# Minibinder mutations against a DUF4232 domain-containing protein

The target is a DUF4232 domain-containing protein from Enterobacterales.

Target sequence: MLLAFAISTSVRAETLPERSGACLAAQLAVTLDSKNGAFDGMSQNGALLVLRNTGHIACTLTRLPALRLEDAKQQPLTVERRIPRGMHPGPVLLPVAVVPGQEVASRLRWVASDAFDAGNCVTPAFVSLEMKGGTLRIPFDHMMCAAASDTAYFDLGPLGMMK

Starting binder sequence: QSEEEALEEMWVAFQEELYQLYVEKGGEDVSLEEFEELARKKMEEMGMSEEKRDYAEQYIEQIFYQFQVQLALEEAQQ

Modelled complex:
């Protein structure tokens, strides 16, 4: 009887962000996982953006962290997360709680370099995420393109549990 | 009413109606694939443009998990 009640309490605690403060950069590790190209298509590439709580305290994350693409000098490139015109705000999601050792993820997608004959492309060297207390940065080596008259872009969905 | 407020109301309505369908179709017994079909059908019923539907697709899986938690909390309070 008490064990079943404790299980229910754990689930509720993980979903109540008021019990946890915002995640600090120092308690997070970020990776990109291409799954050996499993997310690649004819015109698009993809990778799984994974954040892991490496600290000792549960914390909360907003679903769409500020992601930038940077050149080799760590300067921001002109490439933006794509939001269709008039789509702000989007669907409503609560911040996600991340207990120690837990991972949350989102799919990062972009247009492959061979989708355009004379496209507008950027060549990032890093992905960076602005978090409370610092910036997380990881290597990135994929060209991102758009049509010649457009700005290069990427899609990033909301962070959440991996199942 | 601003365009931003109208969009917010649309997303709230989408999620409220979708939650009702989720519960009606079995709640915890609904698979992610079944939920995705419910969500896409609701988007069509609401007349969402292709751009709105493509954008919402990025959210469906996380809405599903949020609904699972919501239902579990509601059932625990009864």
């Amino acid at each position: 009887m008490l064990l079943a009640f404790a299980i229910s309490t754990s689930v509720r605690a993980e979903t109540l962000p008021e019990r946890s403060g915002a995640c600090l950069a120092a308690q997070l590790a970020v990776t990109l996982d291409s799954k050996n190209g499993a997310f690649d298509g004819m015109s698009q590439n993809g990778a799984l953006l994974v954040l892991r709580n490496t600290g000792h305290i549960a914390c909360t994350l907003t679903r769409l962290p500020a992601l930038r693409l940077e050149d080799a000098k760590q300067q921001p490139l002109t490439v933006e997360r794509r939001i269709p015109r008039g789509m702000h705000p989007g669907p409503v999601l609560l911040p996600v709680a991340v207990v120690p050792g837990q991972e949350v993820a989102s799919r990062l997608r972009w247009v492959a370099s061979d989708a355009f004959d004379a496209g507008n492309c950027v060549t990032p060297a890093f992905v960076s995420l602005e978090m409370k207390g610092g910036t997380l940065r990881i290597p990135f080596d994929h060209m991102m393109c758009a049509a010649a008259s457009d700005t290069a872009y990427f899609d990033l969905g909301p962070l959440g549990m991996m199942k | 009413q601003s365009e931003e407020e109208a969009l917010e109301e649309m997303w709230v309505a989408f999620q409220e109606e979708l939650y009702q369908l989720y519960v009606e179709k079995g709640g915890e017994d609904v698979s992610l694939e079944e939920f995705e079909e419910l969500a896409r059908k609701k988007m069509e019923e609401m007349g969402m443009s292709e751009e709105k539907r493509d954008y919402a697709e990025q959210y469906i899986e996380q809405i599903f998990y949020q609904f699972q938690v919501q239902l579990a909390l509601e059932e625990a309070q009864q």

All structures and outcomes here come from computation, not from experiment.

## Binder helix 3 and the target loops

Does Tyr59→Leu make the starting design a better binder?

Prediction: No, a far worse one. In the starting design, which serves as the template, Tyr59 of helix 3 rests against target Pro91, Leu93 and Pro158. With leucine there, no reliable bound structure emerges. A broad aromatic ring probably spans these two target loops in a way that leucine cannot.

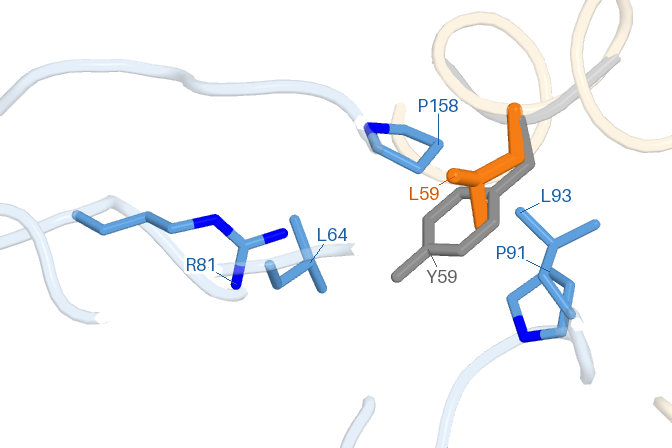
Tyr59→Leu laid onto the template's pose, with the old side chain in gray, the new one in orange, and target residues including Pro91, Leu93 and Pro158 in blue. Here and below, any dashes link polar atoms that lie close in one sampled model; the text counts only contacts that most of the models share.

Could Glu51→Leu with Gln62→Ser strengthen binding to the target?

Prediction: No, the pair likely reduces binding sharply. Binder Glu51 only grazes target Pro84, whereas Gln62 hydrogen-bonds to target Arg63 and lies against Leu93, Pro158, Leu159 and Gly160. The design cannot be placed with confidence. Shortening residue 62 is the likelier cause, though the two mutations are not separated.

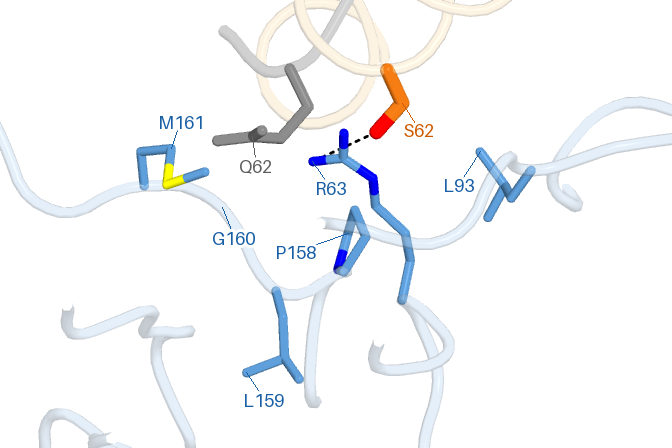
Gln62→Ser beside target Arg63, Leu93 and Pro158 through Met161.

What is the expected effect of Tyr55→His with Tyr59→Leu on binding?

Prediction: Expected to diminish binding greatly. In the template, Tyr55 covers target Pro84 and Met87, one helical turn from binder Tyr59. Replacing both tyrosines leaves no dependable pose. Since Leu59 does this alone, the design says little about histidine at position 55.

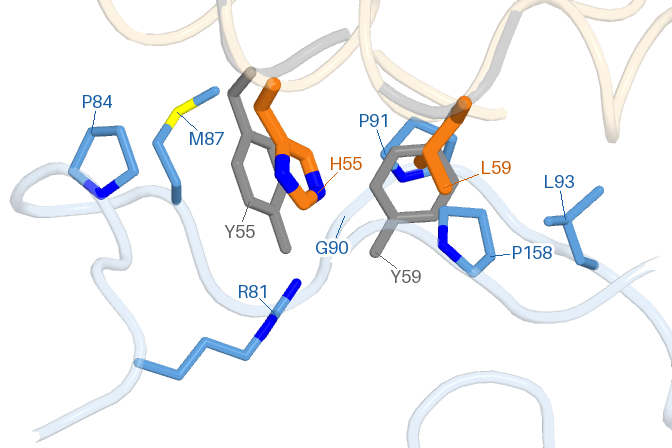
Tyr55→His and Tyr59→Leu laid onto the template's pose, near target Pro84, Met87, Pro91 and Pro158.

In which direction do Tyr55→Asp and Gln62→Trp shift affinity for the target?

Prediction: Downward; affinity likely drops steeply. The bound arrangement is too uncertain to show new contacts. Aspartate plausibly suits the nonpolar target Pro84 and Met87 poorly, and tryptophan may be too bulky for glutamine's place beside target Arg63. Either mutation or both could be responsible.

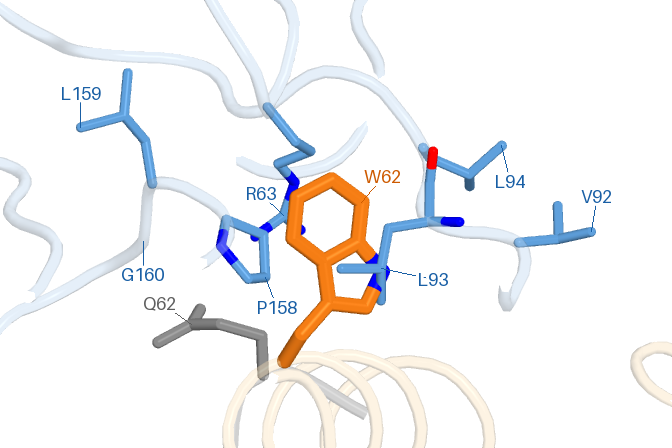
Gln62→Trp laid onto the template's pose, among target Arg63, Leu93 and Pro158 through Gly160.

Does Gln62→Leu alone make this a better binder?

Prediction: No, a much worse one. No convincing complex is found, and the starting design remains the template. Leucine is close to glutamine in size but cannot hydrogen-bond to target Arg63. This template may depend on that bond, or leucine's forked end may fit the site badly.

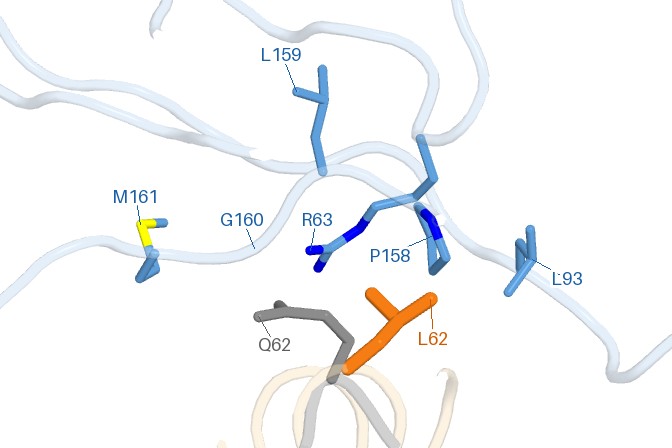
Gln62→Leu with target Arg63, Leu93 and Pro158 through Met161.

## Around target Pro89 and Arg63

Could Glu8→Arg with Tyr65→Glu tighten the binder's hold on the target?

Prediction: Yes, the pair likely boosts binding, and this design becomes the template. On helix 1, Arg8 leans on target Pro89, which Glu8 hardly reached. On helix 3, Tyr65 lay against target Lys163; Glu65 instead forms a salt bridge with target Arg63, touches Met161 and hydrogen-bonds to its backbone.

The binder also shifts, and its Gln62 now rests against target Arg63 while hydrogen-bonding to the Pro158 backbone instead. The new charge pair is an attractive explanation for the gain, but neither mutation is tested alone.

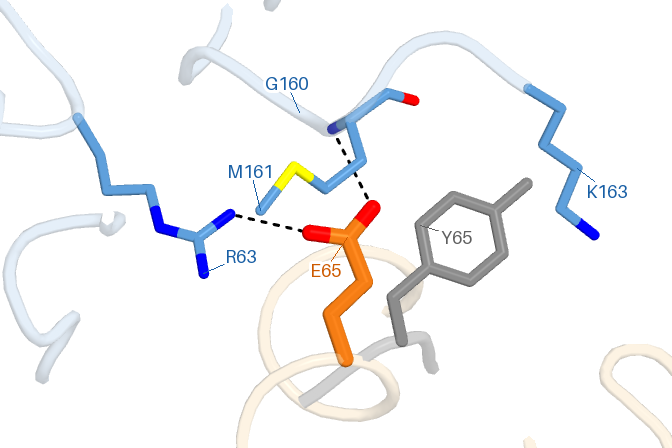
Tyr65→Glu with target Arg63, Gly160, Met161 and Lys163.

What effect is Glu4→Asn expected to have on binding?

Prediction: Expected to diminish binding. Near the start of helix 1, both the old and the new side chain sit against target Pro89, so the contacts do not explain the loss. The template keeps Glu4.

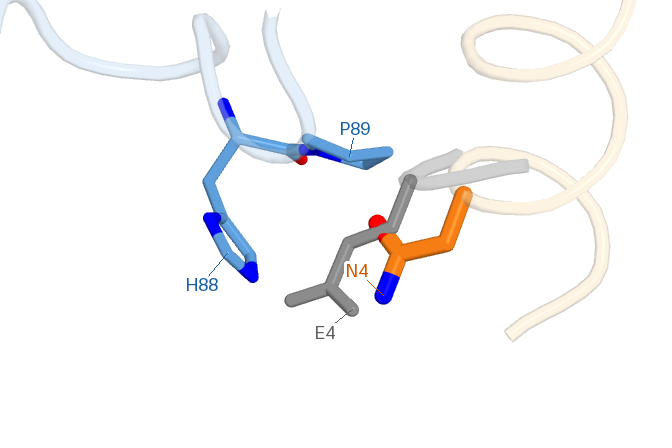
Glu4→Asn beside target His88 and Pro89.

## Along the target loop from Pro84 to Leu94

Which way do Gln15→Tyr and Lys52→Arg move affinity?

Prediction: Downward; affinity likely drops. Binder Gln15 hydrogen-bonds to the backbone of target Val92, while Tyr15 gives up that bond and meets Pro91. Binder Arg52 keeps lysine's contact with target Met87 and adds a hydrogen bond to the Arg85 backbone.

The pose moves too: binder Glu3 gains a salt bridge with target Arg85, and binder Leu7 leaves target Met87, His88 and Pro89 for Arg85. The new contacts apparently fail to repay those lost, and neither mutation is kept.

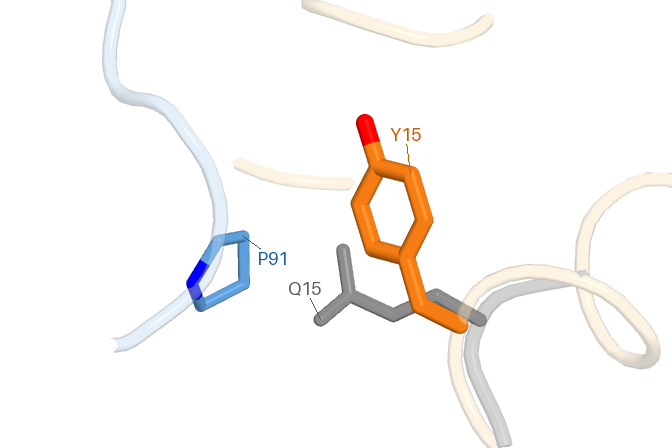
Gln15→Tyr near target Pro91, with the old binder laid onto the new pose.

Do Glu51→Ser and Tyr59→Phe make this a better binder?

Prediction: Yes, they do, and both enter the template. Binder residue 51 only brushes target Met87 before and after. Phe59 retains the ring's contacts with target Pro91, Leu93 and Pro158 but loses one with Leu64, and binder Gln62 loses its hydrogen bond to the Pro158 backbone. Set beside Leu59, this suggests that the ring matters and the hydroxyl is dispensable. The contacts do not show which mutation brings the gain.

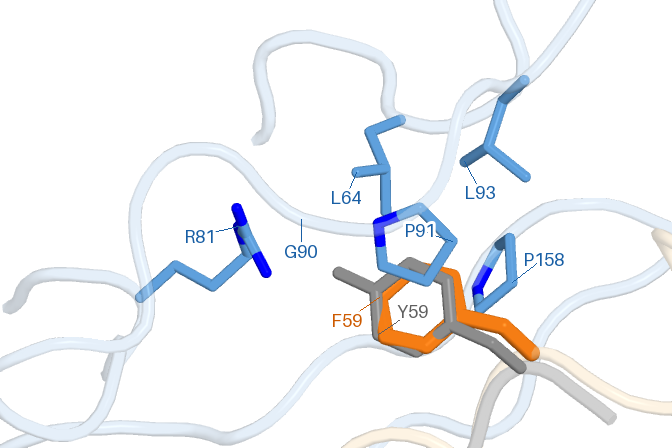
Tyr59→Phe among target Leu64, Pro91, Leu93 and Pro158.

Could Lys52→Asp boost binding to the target?

Prediction: No, it likely reduces binding severely. Lys52 of helix 3 lies along target Met87, whereas the short aspartate only skims Arg85 and His88. Despite some new contacts elsewhere, binder Leu7 loses target Met87, binder Glu4 loses Pro89, and binder Trp11 loses its hydrogen bond to the Pro89 backbone. Lysine's long, flexible hydrocarbon stem may help seat this loop.

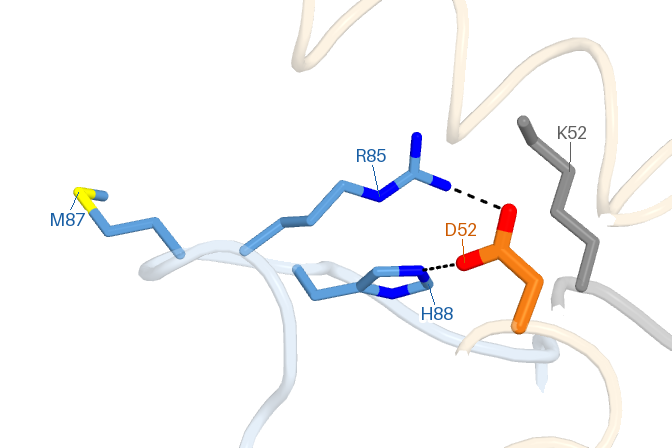
Lys52→Asp with target Arg85, Met87 and His88.

In short, what is the expected effect of Glu4→Tyr?

Prediction: Expected to have essentially no effect. Tyrosine keeps the contact with target Pro89 and adds His88, yet touching more of the loop brings no evident benefit. Glu4 stays in the template.

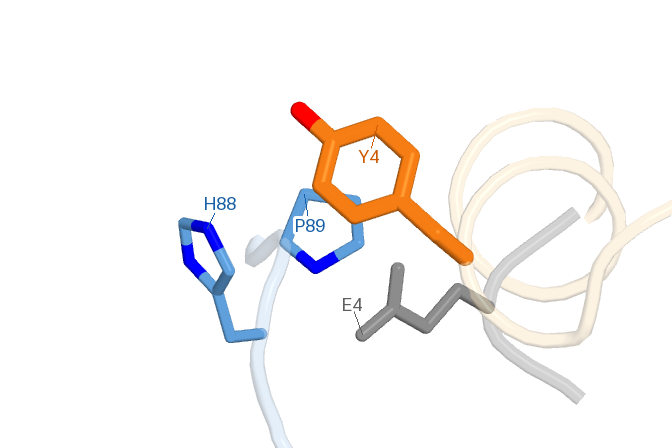
Glu4→Tyr next to target His88 and Pro89.

## Around target Pro158 and Met87

In which direction does Gln62→Val shift affinity?

Prediction: Upward; affinity likely rises, and Val62 joins the template. Both side chains contact target Arg63 and Pro158, and glutamine by now makes no hydrogen bond to either. With binder Glu65 pairing with Arg63, a compact nonpolar residue may fill this spot without the cost of burying an unpaired amide. Leu62 is larger and was tested without Glu65, so either shape or context could explain the contrast.

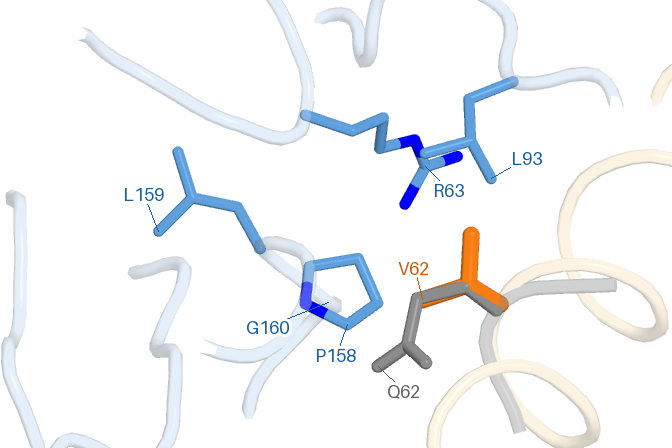
Gln62→Val with target Arg63, Leu93 and Pro158 through Gly160.

Does Leu7→Glu make the template a better binder?

Prediction: No, a far worse one. On helix 1, glutamate still meets target Met87, His88 and Pro89, as leucine does. However, target Pro89 loses its contact with binder Glu4 and its backbone hydrogen bond with binder Trp11. A charge probably unsettles this largely nonpolar patch, and a new hydrogen bond from binder Tyr55 to target Arg81 does not compensate.

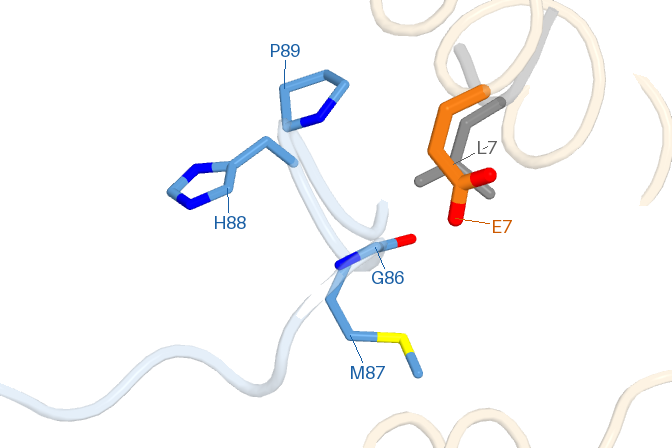
Leu7→Glu against target Gly86, Met87, His88 and Pro89.

## Binder helix 3 beside target Arg63 and Met161

Could Ile63→Ala with Glu65→Met strengthen binding?

Prediction: No, the pair likely reduces binding greatly. Binder Ile63 scarcely reaches target Pro91, and Ala63 has no consistent target contact. Met65 meets target Glu14, giving up the Arg63 salt bridge and the Met161 backbone hydrogen bond. That loss probably outweighs a new salt bridge between binder Glu61 and target Lys163, although Ala63 might also loosen the binder's own core.

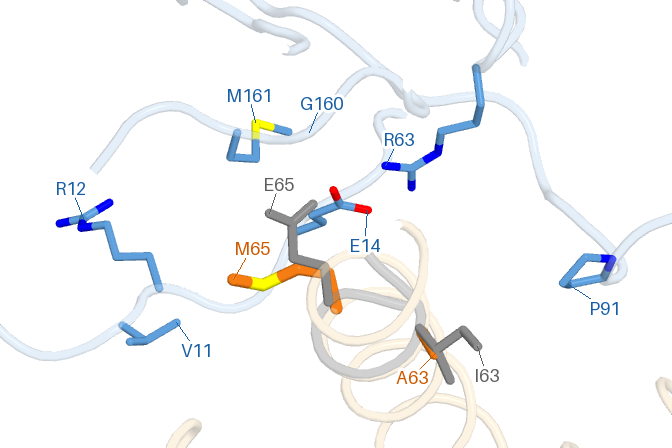
Glu65→Met and Ile63→Ala with target Glu14, Arg63, Pro91 and Met161.

How are Gln58→Asn and Glu65→Trp expected to affect binding?

Prediction: Expected to diminish binding sharply. Binder residue 58 makes only glancing contact around target Pro158 in either form. Trp65 hardly touches target Met161 and cannot replace the salt bridge to Arg63. Together with the Met65 design, this points to the value of glutamate, though each design carries a second mutation.

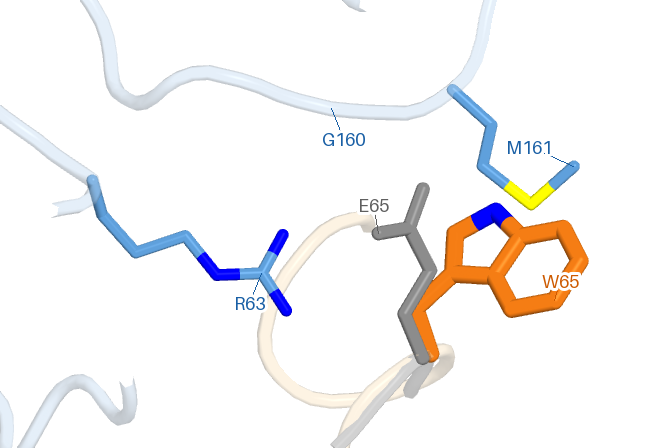
Glu65→Trp beside target Arg63, Gly160 and Met161.

Which way does affinity move with Gln58→Val and Val62→Phe?

Prediction: Downward; affinity likely falls a long way. Binder residue 58 again stays at the fringe of target Pro158. Phe62 spreads over target Pro158, Leu159 and Gly160 but loses valine's contact with Arg63, while binder Glu65 loses Gly160. The ring may crowd the site, although a contribution from Val58 cannot be excluded.

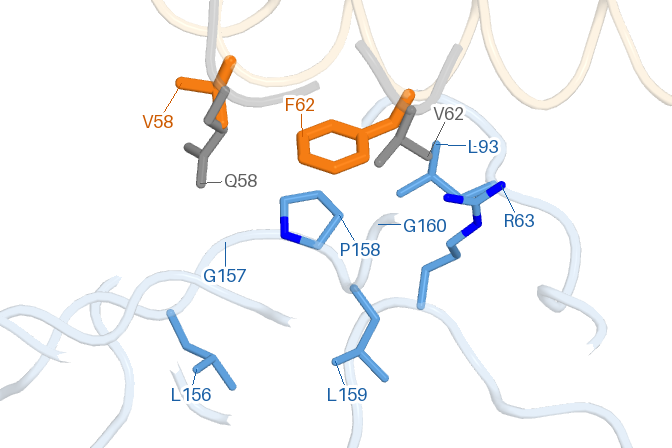
Val62→Phe and Gln58→Val with target Arg63, Leu93 and Leu156 through Gly160.

## Binder helix 1 at target Val92

Does Gln15→Tyr on its own make this a better binder?

Prediction: No, it is about the same, and the template keeps Gln15. Tyrosine loses the hydrogen bond to the backbone of target Val92 but still rests on that residue, and binder Tyr55 gains contact with target Pro91. The bond therefore seems dispensable. The earlier loss with Tyr15 and Arg52 may reflect the arginine or the combination, though the template has changed since.

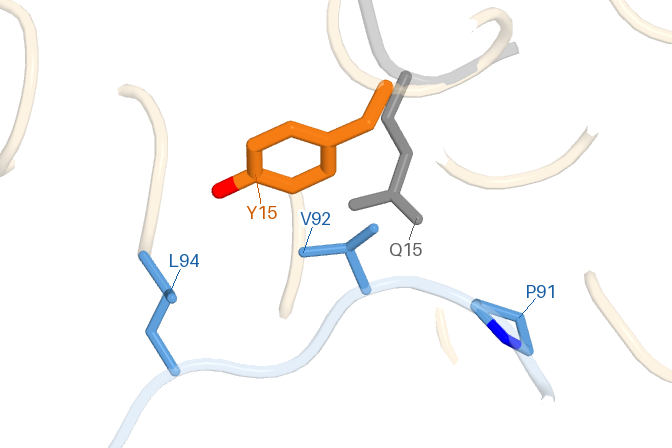
Gln15→Tyr with target Pro91, Val92 and Leu94.

## The whole interface

The best design overall carries Glu8→Arg, Glu51→Ser, Tyr59→Phe, Gln62→Val and Tyr65→Glu. It is predicted to bind far better than the starting design, and its interface is modelled with confidence.

Final binder sequence: QSEEEALREMWVAFQEELYQLYVEKGGEDVSLEEFEELARKKMEEMGMSESKRDYAEQFIEVIFEQFQVQLALEEAQQ

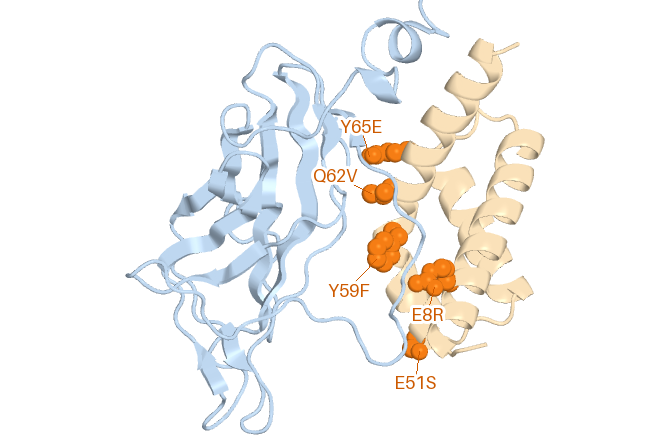
The final complex, with the target in pale blue, the binder in pale orange and the side chains that differ from the start as orange spheres.

The predictions favor a binder that lays nonpolar surfaces against the target's proline-rich loops and hydrogen-bonds to their backbone. On helix 1, Leu7 covers target Met87 through Pro89, while Glu4 and Arg8 flank Pro89. Binder Trp11 bonds to the Pro89 backbone and lies over target Gly90 and Pro91. Binder positions 4 and 15 accept tyrosine without gain.

On helix 3, the predictions favor Lys52 and Tyr55 against target Met87, an aromatic ring at 59 across target Pro91, Leu93 and Pro158, and a compact valine at 62 alongside a glutamate at 65 that pairs with target Arg63. Binder Gln66 bonds to the backbone of target Val92 and Leu94, although, like Trp11, it is never varied.

They disfavor acidic residues at binder positions 7 and 52, asparagine at 4, leucine at 59 and, at least in the starting design, leucine at 62. On the less direct evidence of paired mutations, they also argue against replacing Tyr55, putting arginine at 52, putting serine or a large ring at 62, or trading Glu65 for a nonpolar side chain.